# Designing a minibinder for a Myxococcota RNA polymerase sigma subunit

Target: MSSPQNVRELLSAELPKLYAFAYQMCGSRKDAARFVEELCAHVARLDETKLLNDGDPGRALLGMMARNMEESLGRRSEHTFESLDNILRSDITRPIDLNSQGMSDDPTQIHVMMWELKRTCLTSVLGCLPPGVRLSFVLTDLAGLSPAEAAEMLGIKESAYRVRLTRARKRIEDYLAPRCFHVDRENPCTCSGRLMIALDAGFVKPPARSDDIPHEPHDAKGSQRDVGSLYRGLPRVKQPDVEIERLISTAGG

Starting binder: MSFKEELEELRRKVIRVVREHLSEVREEDVDRLFRRMLKVYEEDEHLVKLAFIVLAFVLKQIEKHPEEKEYLKKKLDFDIQNLIRIFEELR

Here is the predicted structure of the unmutated complex.
């Protein structure tokens, strides 16, 4: 099926991606769900025929949500790089052998647990950026829009968009490059050193050794000079299926 | 167990350590920090989870290394005072 036949089909295809995008922008499942709900309410008031006949209806939905998020989130970052670093204290972590601590011998299970820990840290780093600057990184480096496409979506000059994007990349890189083991293996902050605490605290649960493990184990390994690849290597955050169906029913009639 | 329940359990563990030793941190400061963390969690989930990990780490170290308890207790006091300052500045 190359084109949606109705709003229900469009939303079914797009809401999971839109929720993940909103989560990356706001760092909160509650707020991400609110932005998606606001989008669905807006869509219910639109002319269905115009939306479905758009050359790229999914892009149109993203644009509506991105503009609403930029307006709604304001100009201040959630927290500063200084505050985040003071909490993380990257230079005090140490690698540990997860097998010696009773962890699974299965590298796929270890990677799943590490993804949740990585998500917590990497999403906090996005929260250090002002929303407009953060939006450029998320639209281009995570969602794959060219600077020209994203600038058009936001109604700004491409040159202004490129300035935002360069600033976002530099700030994230300046923070992670001397700290994160995933960027440089000689760096002090390691996820294995924190994983045991996260397991003990219930943030991360070992997956069963059955079908609960993702079929597509992956990790952006090695020296990572493109910090966007760290974010793209994480599984997307998902909204519960029941909530997705509720939103589709409300918006699609 | 919900994260709010995990926070409450962590608060109780921190309070127990503060009571057992002559801490420079008061119990009311710990309670205030945890109420603030719970409030901030609604808007900044990940920052609060990271703060949780810092405190849980020190408590785990106290448990594993009773011979270093005096030093680790001072570290816990520092971490609590540091977190209070950070979370107060968020508003």
């Amino acid at each position: 099926m190359s084109s949606p036949q109705n709003v229900r089909e469009l939303l079914s295809a797009e809401l999971p991606k839109l929720y993940a995008f909103a989560y990356q922008m706001c760092g909160s499942r509650k707020d991400a769900a609110r932005f998606v709900e606001e989008l669905c309410a807006h869509v219910a008031r639109l002319d269905e025929t115009k939306l479905l006949n758009d050359g790229d209806p999914g892009r149109a939905l993203l644009g509506m949500m991105a503009r609403n998020m930029e307006e709604s989130l304001g100009r201040r970052s959630e927290h500063t790089f200084e505050s985040l670093d003071n909490i993380l204290r990257s230079d005090i972590t140490r690698p540990i052998d997860l097998n010696s601590q009773g962890m699974s011998d299965d590298p796929t299970q270890i990677h799943v647990m590490m993804w949740e820990l990585k998500r917590t840290c990497l999403t906090s780093v996005l929260g250090c950026l002002p929303p407009g600057v953060r939006l450029s990184f998320v639209l281009t480096d995570l969602a794959g829009l060219s600077p020209a496409e994203a600038a058009e979506m936001l109604g700004i000059k491409e040159s202004a968009y490129r300035v935002r994007l360069t600033r976002a990349r530099k700030r994230i890189e300046d923070y992670l490059a001397p700290r994160c083991f995933h960027v440089d293996r000689e760096n002090p902050c390691t996820c294995s050193g924190r994983l045991m605490i996260a397991l003990d605290a219930g943030f991360v649960k070992p997956p069963a050794r059955s079908d609960d493990i993702p079929h597509e184990p992956h990790d952006a390994k090695g020296s990572q000079r493109d910090v966007g690849s760290l974010y793209r290597g994480l599984p997307r955050v998902k909204q519960p299926d029941v909530e997705i169906e509720r939103l589709i029913s409300t918006a699609g009639g | 167990m919900s994260f709010k329940e995990e926070l409450e359990e962590l608060r109780r563990k921190v309070i127990r350590v503060v009571r057992e030793h002559l801490s420079e941190v008061r119990e009311e400061d710990v309670d205030r920090l945890f109420r603030r963390m719970l409030k901030v969690y609604e808007e900044d989930e990940h920052l609060v989870k990271l703060a949780f990990i810092v405190l849980a780490f020190v408590l785990k170290q106290i448990e594993k290394h009773p011979e270093e308890k005096e030093y680790l207790k001072k570290k816990l006091d520092f971490d609590i005072q540091n977190l209070i300052r950070i979370f107060e500045e968020l508003r």

All structures and outcomes here are computed predictions, with no binding measurements behind them.

## Helix 3 and its surroundings

What does A56I do in binder helix 3?

Prediction: It is very damaging. Ala56 only grazes target Ile197, and with isoleucine no reliable complex emerges. There may be too little room for a branched side chain. The starting design remains the template, the best design so far, against which each step is judged.

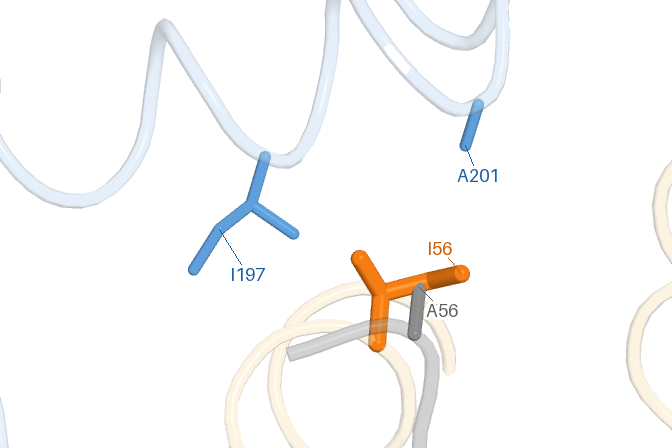
A56I near target Ile197 and Ala201, with the old side chain gray, the new one orange and target residues blue. In every panel, a dashed line is a polar contact in that particular model; the text follows the consensus of the predictions, so the two can differ.

How do L47F and A56L in helix 3 fare alongside K75E in helix 4?

Prediction: The trio underperforms in silico and is dropped. Binder Leu47 lies against target His79, Leu84 and Ile87, while binder Lys75 has no lasting contact. The variant cannot be placed with confidence. Crowding at 47 or 56 is plausible, but neither is tested alone in this step.

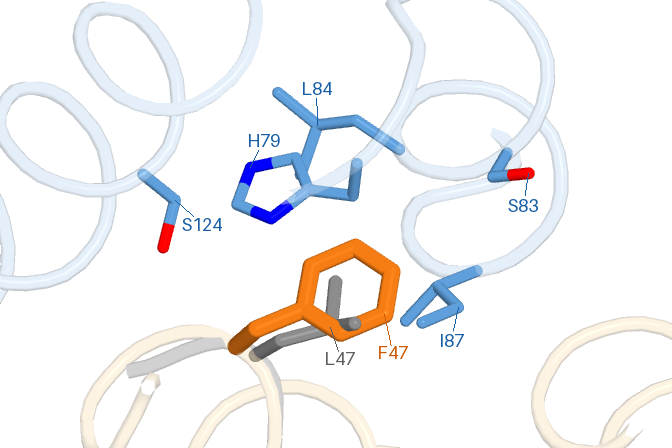
L47F with target His79, Ser83, Leu84, Ile87 and Ser124.

What follows from F57Y in helix 3?

Prediction: The substitution is advantageous and joins the template. Both rings rest on target Ile197, so the contacts do not explain the gain. Tyrosine keeps the aromatic surface and adds a hydroxyl, which may suit a partly exposed site.

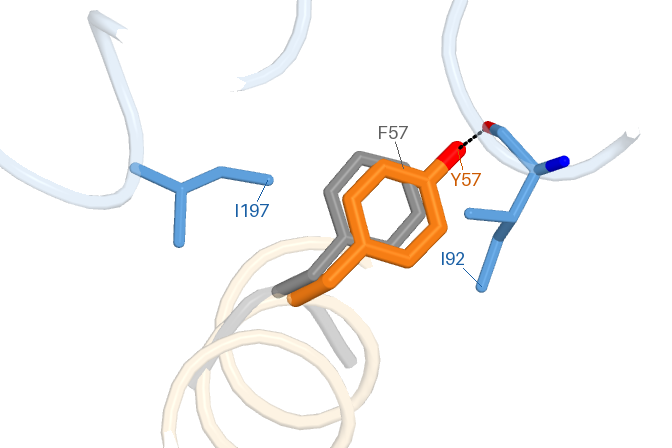
F57Y beside target Ile92 and Ile197.

And H46T, near the start of helix 3?

Prediction: It outperforms the template in silico and is carried forward. Binder His46 hydrogen-bonds to target Tyr23 and touches Gly27, Thr120 and Thr123. Threonine gives up Tyr23, keeps the others, reaches target Ser124 and forms a backbone-to-backbone hydrogen bond with Gly27.

The smaller residue probably lets the helix settle closer, since binder Glu45 also gains a backbone bond to target Gly27. Elsewhere, binder Glu42 and Lys75 come to rest on target Lys30 and Ile92, respectively, while binder Tyr57 leaves target Ile197.

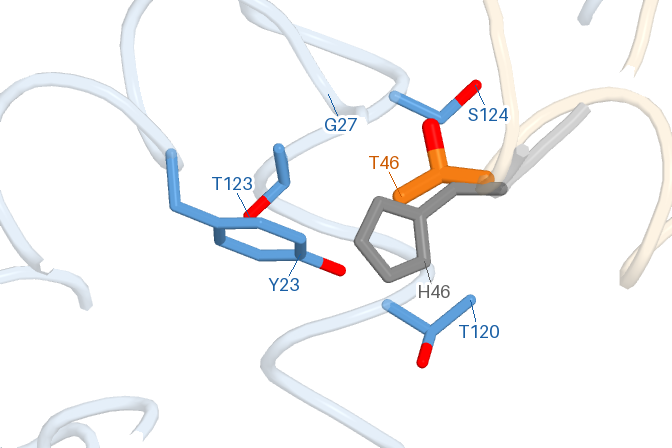
H46T among target Tyr23, Gly27, Thr120, Thr123 and Ser124.

## Helix 1 and the face toward target Phe203

Does L10F in helix 1 make a difference?

Prediction: It is harmful, and Leu10 stays. Neither side chain has a steady hold on the target, yet binder Lys75 loses target Ile92. The larger ring might disturb the binder's own packing.

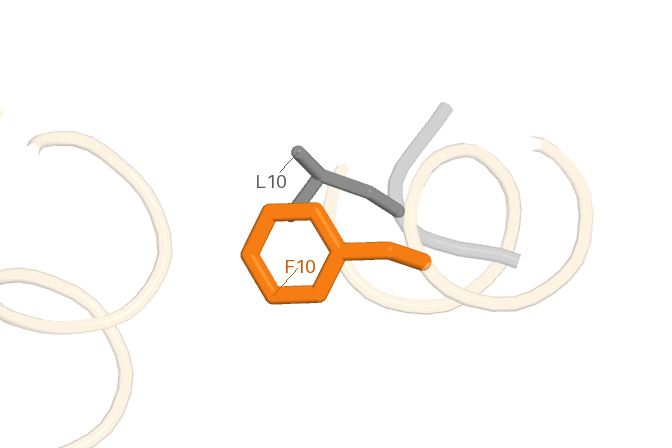
L10F, with no target residue close enough to draw.

What happens with F52M in helix 3?

Prediction: The variant underperforms and is set aside. Binder Phe52 covers target Ala201 and Phe203, whereas methionine reaches only Phe203. Binder Tyr57 regains target Ile197, but binder Phe3, Glu6 and Lys75 lose target Phe203, Ala201 and Ile92, respectively. The rigid ring seems to organize this patch better than a flexible chain.

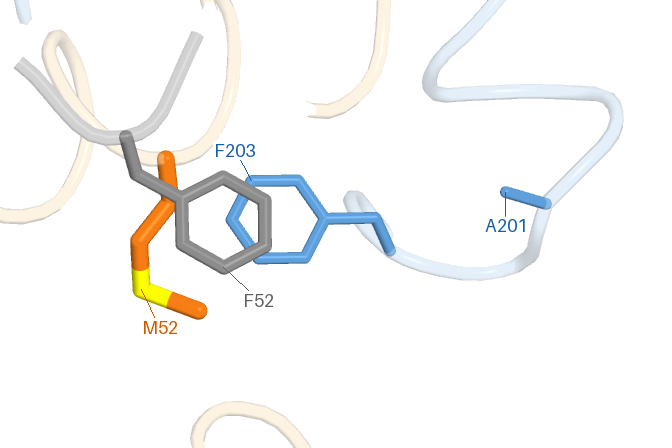
F52M next to target Ala201 and Phe203.

How does K49F, one turn earlier, compare?

Prediction: It is strongly damaging, so Lys49 is retained. The lysine lies against target Phe203, close to the like charge of target Arg29. Phenylalanine removes that repulsion, yet no dependable pose is found. The site may need a slender, flexible side chain.

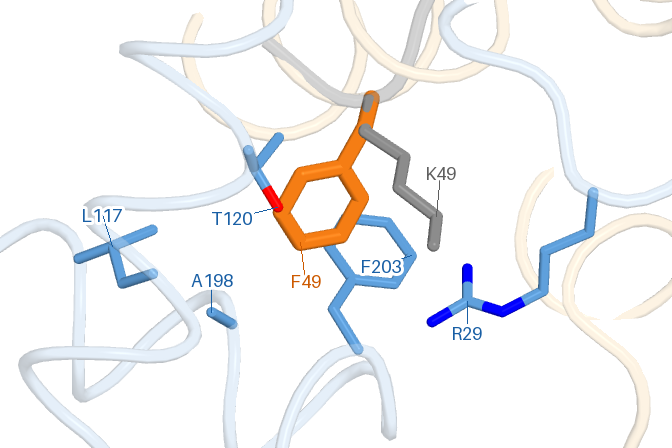
K49F overlaid on the template's pose, with target Arg29, Leu117, Thr120 and Phe203.

## The middle of helix 3 and the flanking helices

What is the effect of L50K?

Prediction: It is very harmful and is rejected. Binder Leu50 nestles against target Leu88 and Thr120, and the lysine variant has no trustworthy placement. Burying a charge in this largely nonpolar site is probably costly.

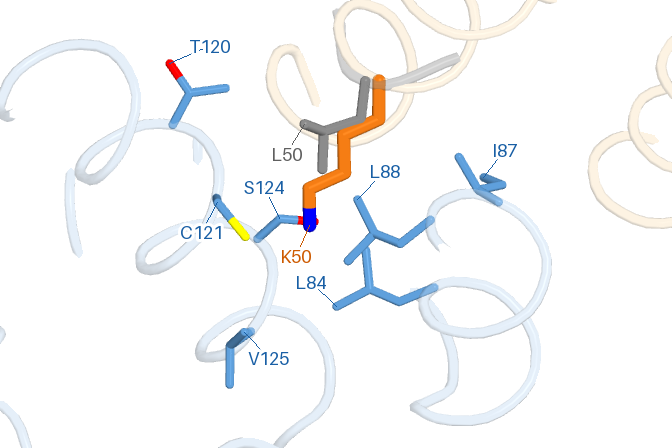
L50K overlaid on the template's pose, with target Leu84, Ile87, Leu88 and Thr120.

What about E6Q, I53L and N82E, spread over helices 1, 3 and 4?

Prediction: Together they fall far below the template, which stands. Binder Glu6 touches target Ala201, binder Ile53 fits against target Arg194, Ile197 and Phe203, and binder Asn82 skims target Asn86. The complex becomes uncertain. Reshaping the well-packed residue 53 could be responsible, but so could either charge change.

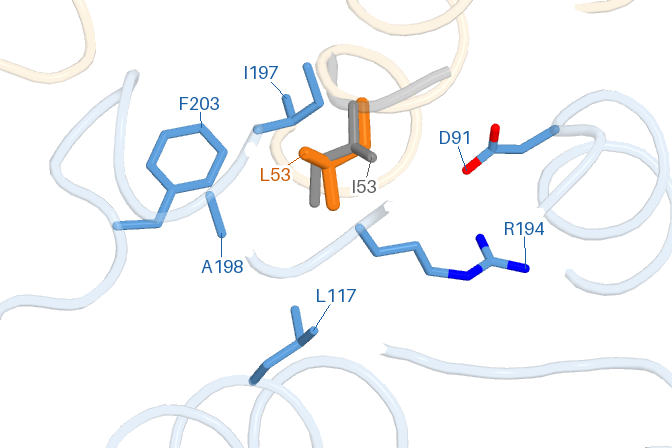
I53L overlaid on the template's pose, with target Arg194, Ile197 and Phe203.

How do L50F and F52M combine with R91I at the binder's tail?

Prediction: The set is highly damaging and is discarded, with no reliable pose. It enlarges residue 50, repeats a substitution that is unfavorable alone, and removes binder Arg91, which forms a salt bridge with target Glu78 but sits near the like-charged target Arg76. Their shares of the loss cannot be separated.

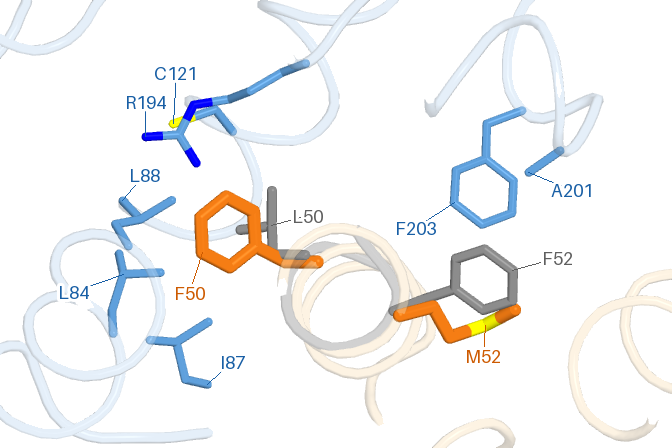
L50F and F52M overlaid on the template's pose, with target Leu88, Ala201 and Phe203.

What does N82Y do in helix 4?

Prediction: It underperforms badly, and Asn82 stays. The asparagine makes only a glancing contact with target Asn86, yet tyrosine leaves the binding arrangement unresolved. The old contacts say little about why, though a bulky ring may not fit at this edge.

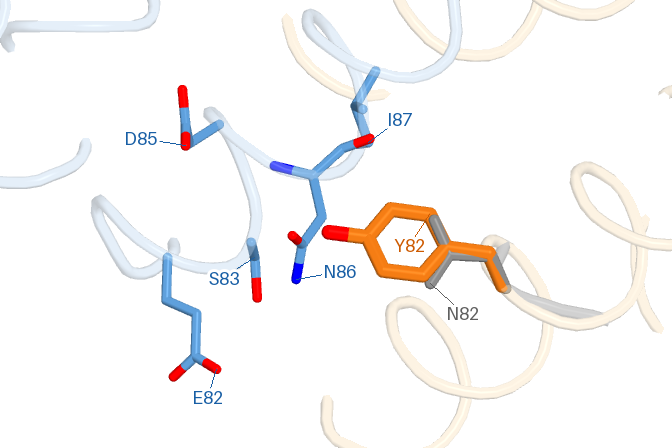
N82Y overlaid on the template's pose, with target Ser83, Asn86 and Ile87.

Where does L50T lead?

Prediction: This step is also very harmful and is not kept. No dependable complex forms in the model. Threonine is shorter and more polar than leucine, so it probably fills the space by target Leu88 and Thr120 poorly. As with lysine, nonpolar packing seems to be lost.

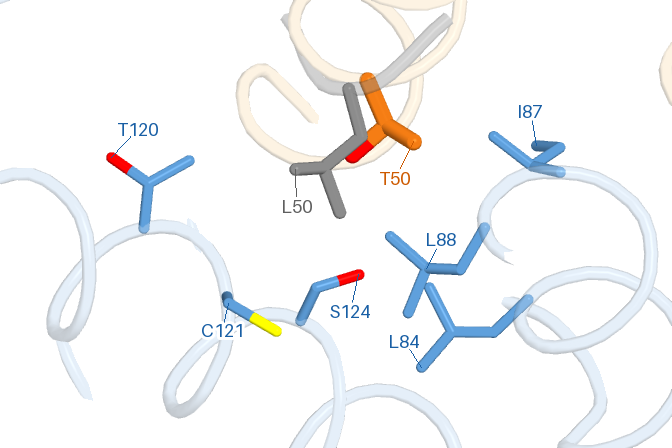
L50T overlaid on the template's pose, with target Leu84, Leu88 and Thr120.

## The rim and the center

How do F3L in helix 1, K60H in helix 3 and L90N in the tail fare together?

Prediction: They are strongly damaging, and the template is unchanged. Binder residue 3 loses target Phe203. Binder His60 still touches target Ile197 but lacks lysine's salt bridge to target Asp200. Binder Asn90 trades packing on target His79 for a hydrogen bond to target Ser83. Binder Tyr57 and Ile86 pick up target Ile197 and Asn86, respectively, apparently too little to offset the losses.

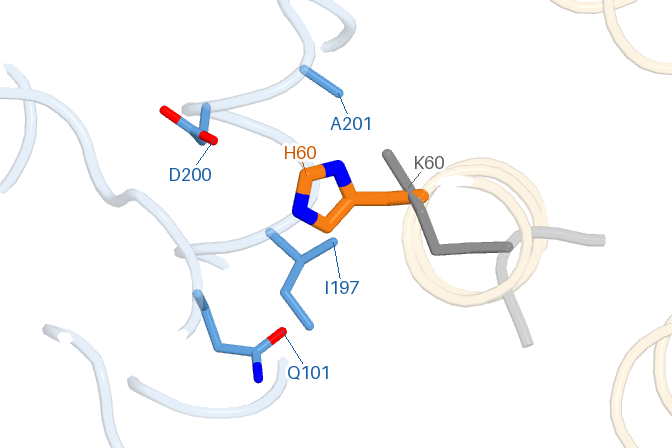
K60H near target Ile197, Asp200 and Ala201.

What comes of E42L in helix 2, L50I in helix 3 and F87V in helix 4?

Prediction: The variant underperforms by a wide margin and is dropped, with no credible pose. Leucine cannot replace binder Glu42's salt bridge to target Lys30, and isoleucine moves the branch point at 50. Binder Phe87 hardly meets target Ile87 but may support the fold. Any of these could matter.

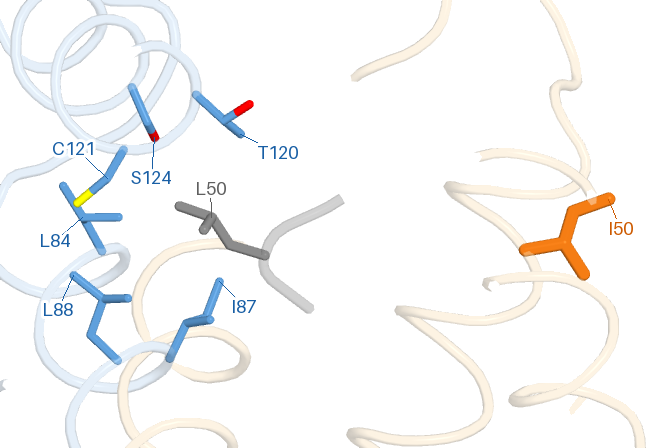
L50I overlaid on the template's pose, with target Leu84, Leu88 and Thr120.

What does Y41A change in helix 2?

Prediction: It is harmful, so Tyr41 remains. Both residues merely brush target Ser28, but binder Glu45 loses its salt bridge with target Arg29. The ring may help position that part of the binder.

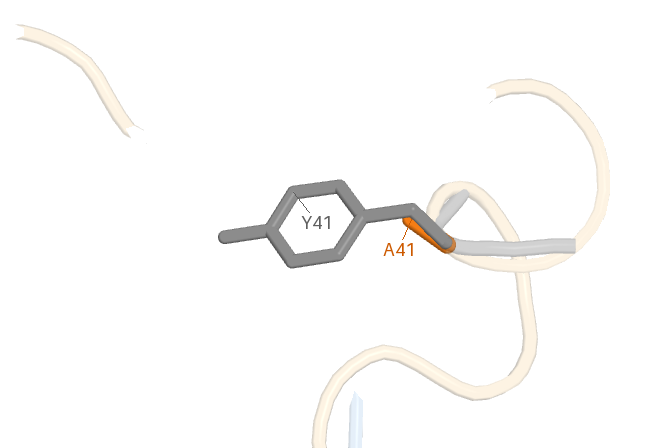
Y41A, with no target residue near enough to show.

How do L50M, A56L and K75L work together?

Prediction: The combination is very damaging and is left behind. In the template, binder Ala56 now rests on target Ile197 and binder Lys75 on target Ile92, while Leu50 holds its usual site. All the replacements are hydrophobic, yet the pose becomes uncertain. Shape may matter as much as greasiness, though no single substitution can be blamed.

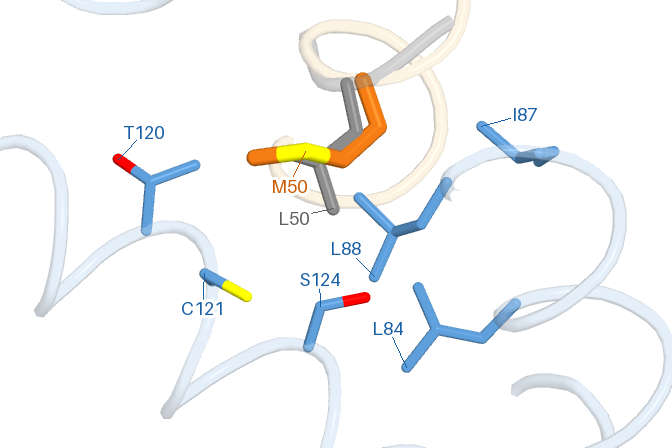
L50M overlaid on the template's pose, with target Leu84, Leu88 and Thr120.

And F3I and K4E in helix 1, with E43T in helix 2?

Prediction: The group is advantageous and becomes the template. Binder Ile3 keeps the contact with target Phe203, and residue 4 has no steady partner either way. Binder Thr43, like glutamate, only skirts target Cys26, Ser28, Asp31 and Glu78. Removing a negative charge near two acidic residues may help, but these contacts do not settle which substitution counts.

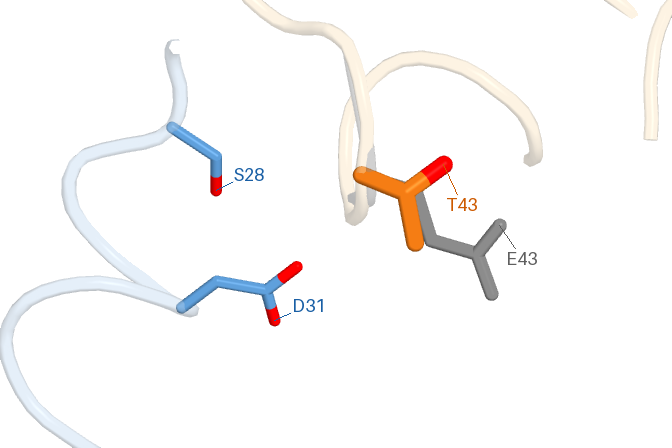
E43T beside target Ser28 and Asp31.

## The whole interface

The best design carries F3I, K4E, E43T, H46T and F57Y. It far outperforms the start in silico, and its interface is predicted with confidence.

Its sequence: MSIEEELEELRRKVIRVVREHLSEVREEDVDRLFRRMLKVYETDETLVKLAFIVLAYVLKQIEKHPEEKEYLKKKLDFDIQNLIRIFEELR

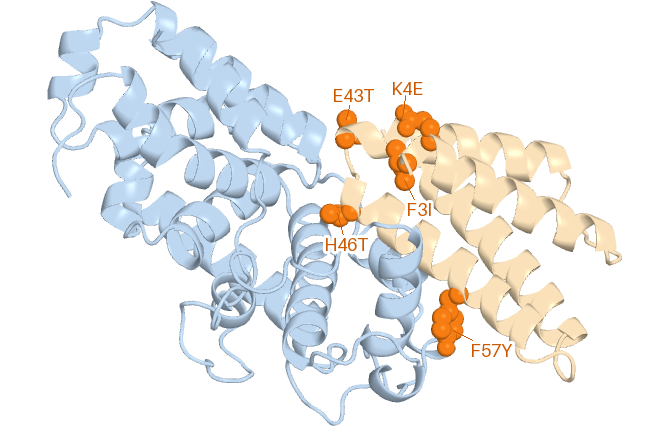
The final complex, with the target pale blue, the binder pale orange and side chains that differ from the start as orange spheres.

What does this target want from a binder?

The predictions favor a closely fitted, mostly nonpolar helix 3. Binder Leu47, Leu50 and Val54 cover target His79, Ile87, Leu88 and Thr120, while binder Phe52, Ile53 and Ala56, joined by Ile3, cover target Ile197, Ala201 and Phe203. They also favor a compact threonine at binder position 46, by target Gly27, and tyrosine at 57, which in the final model touches target Ile92, Thr93 and Ile197 and hydrogen-bonds to the Ile92 backbone.

Around this core, the model pairs binder Glu42, Glu45, Lys60 and Asp79 with the oppositely charged target Lys30, Arg29, Asp200 and Arg89, respectively. The predictions argue against polar replacements for binder Leu50, extra bulk at 56, aromatic rings at 10, 49 or 82, and giving up the rings at 41 or 52.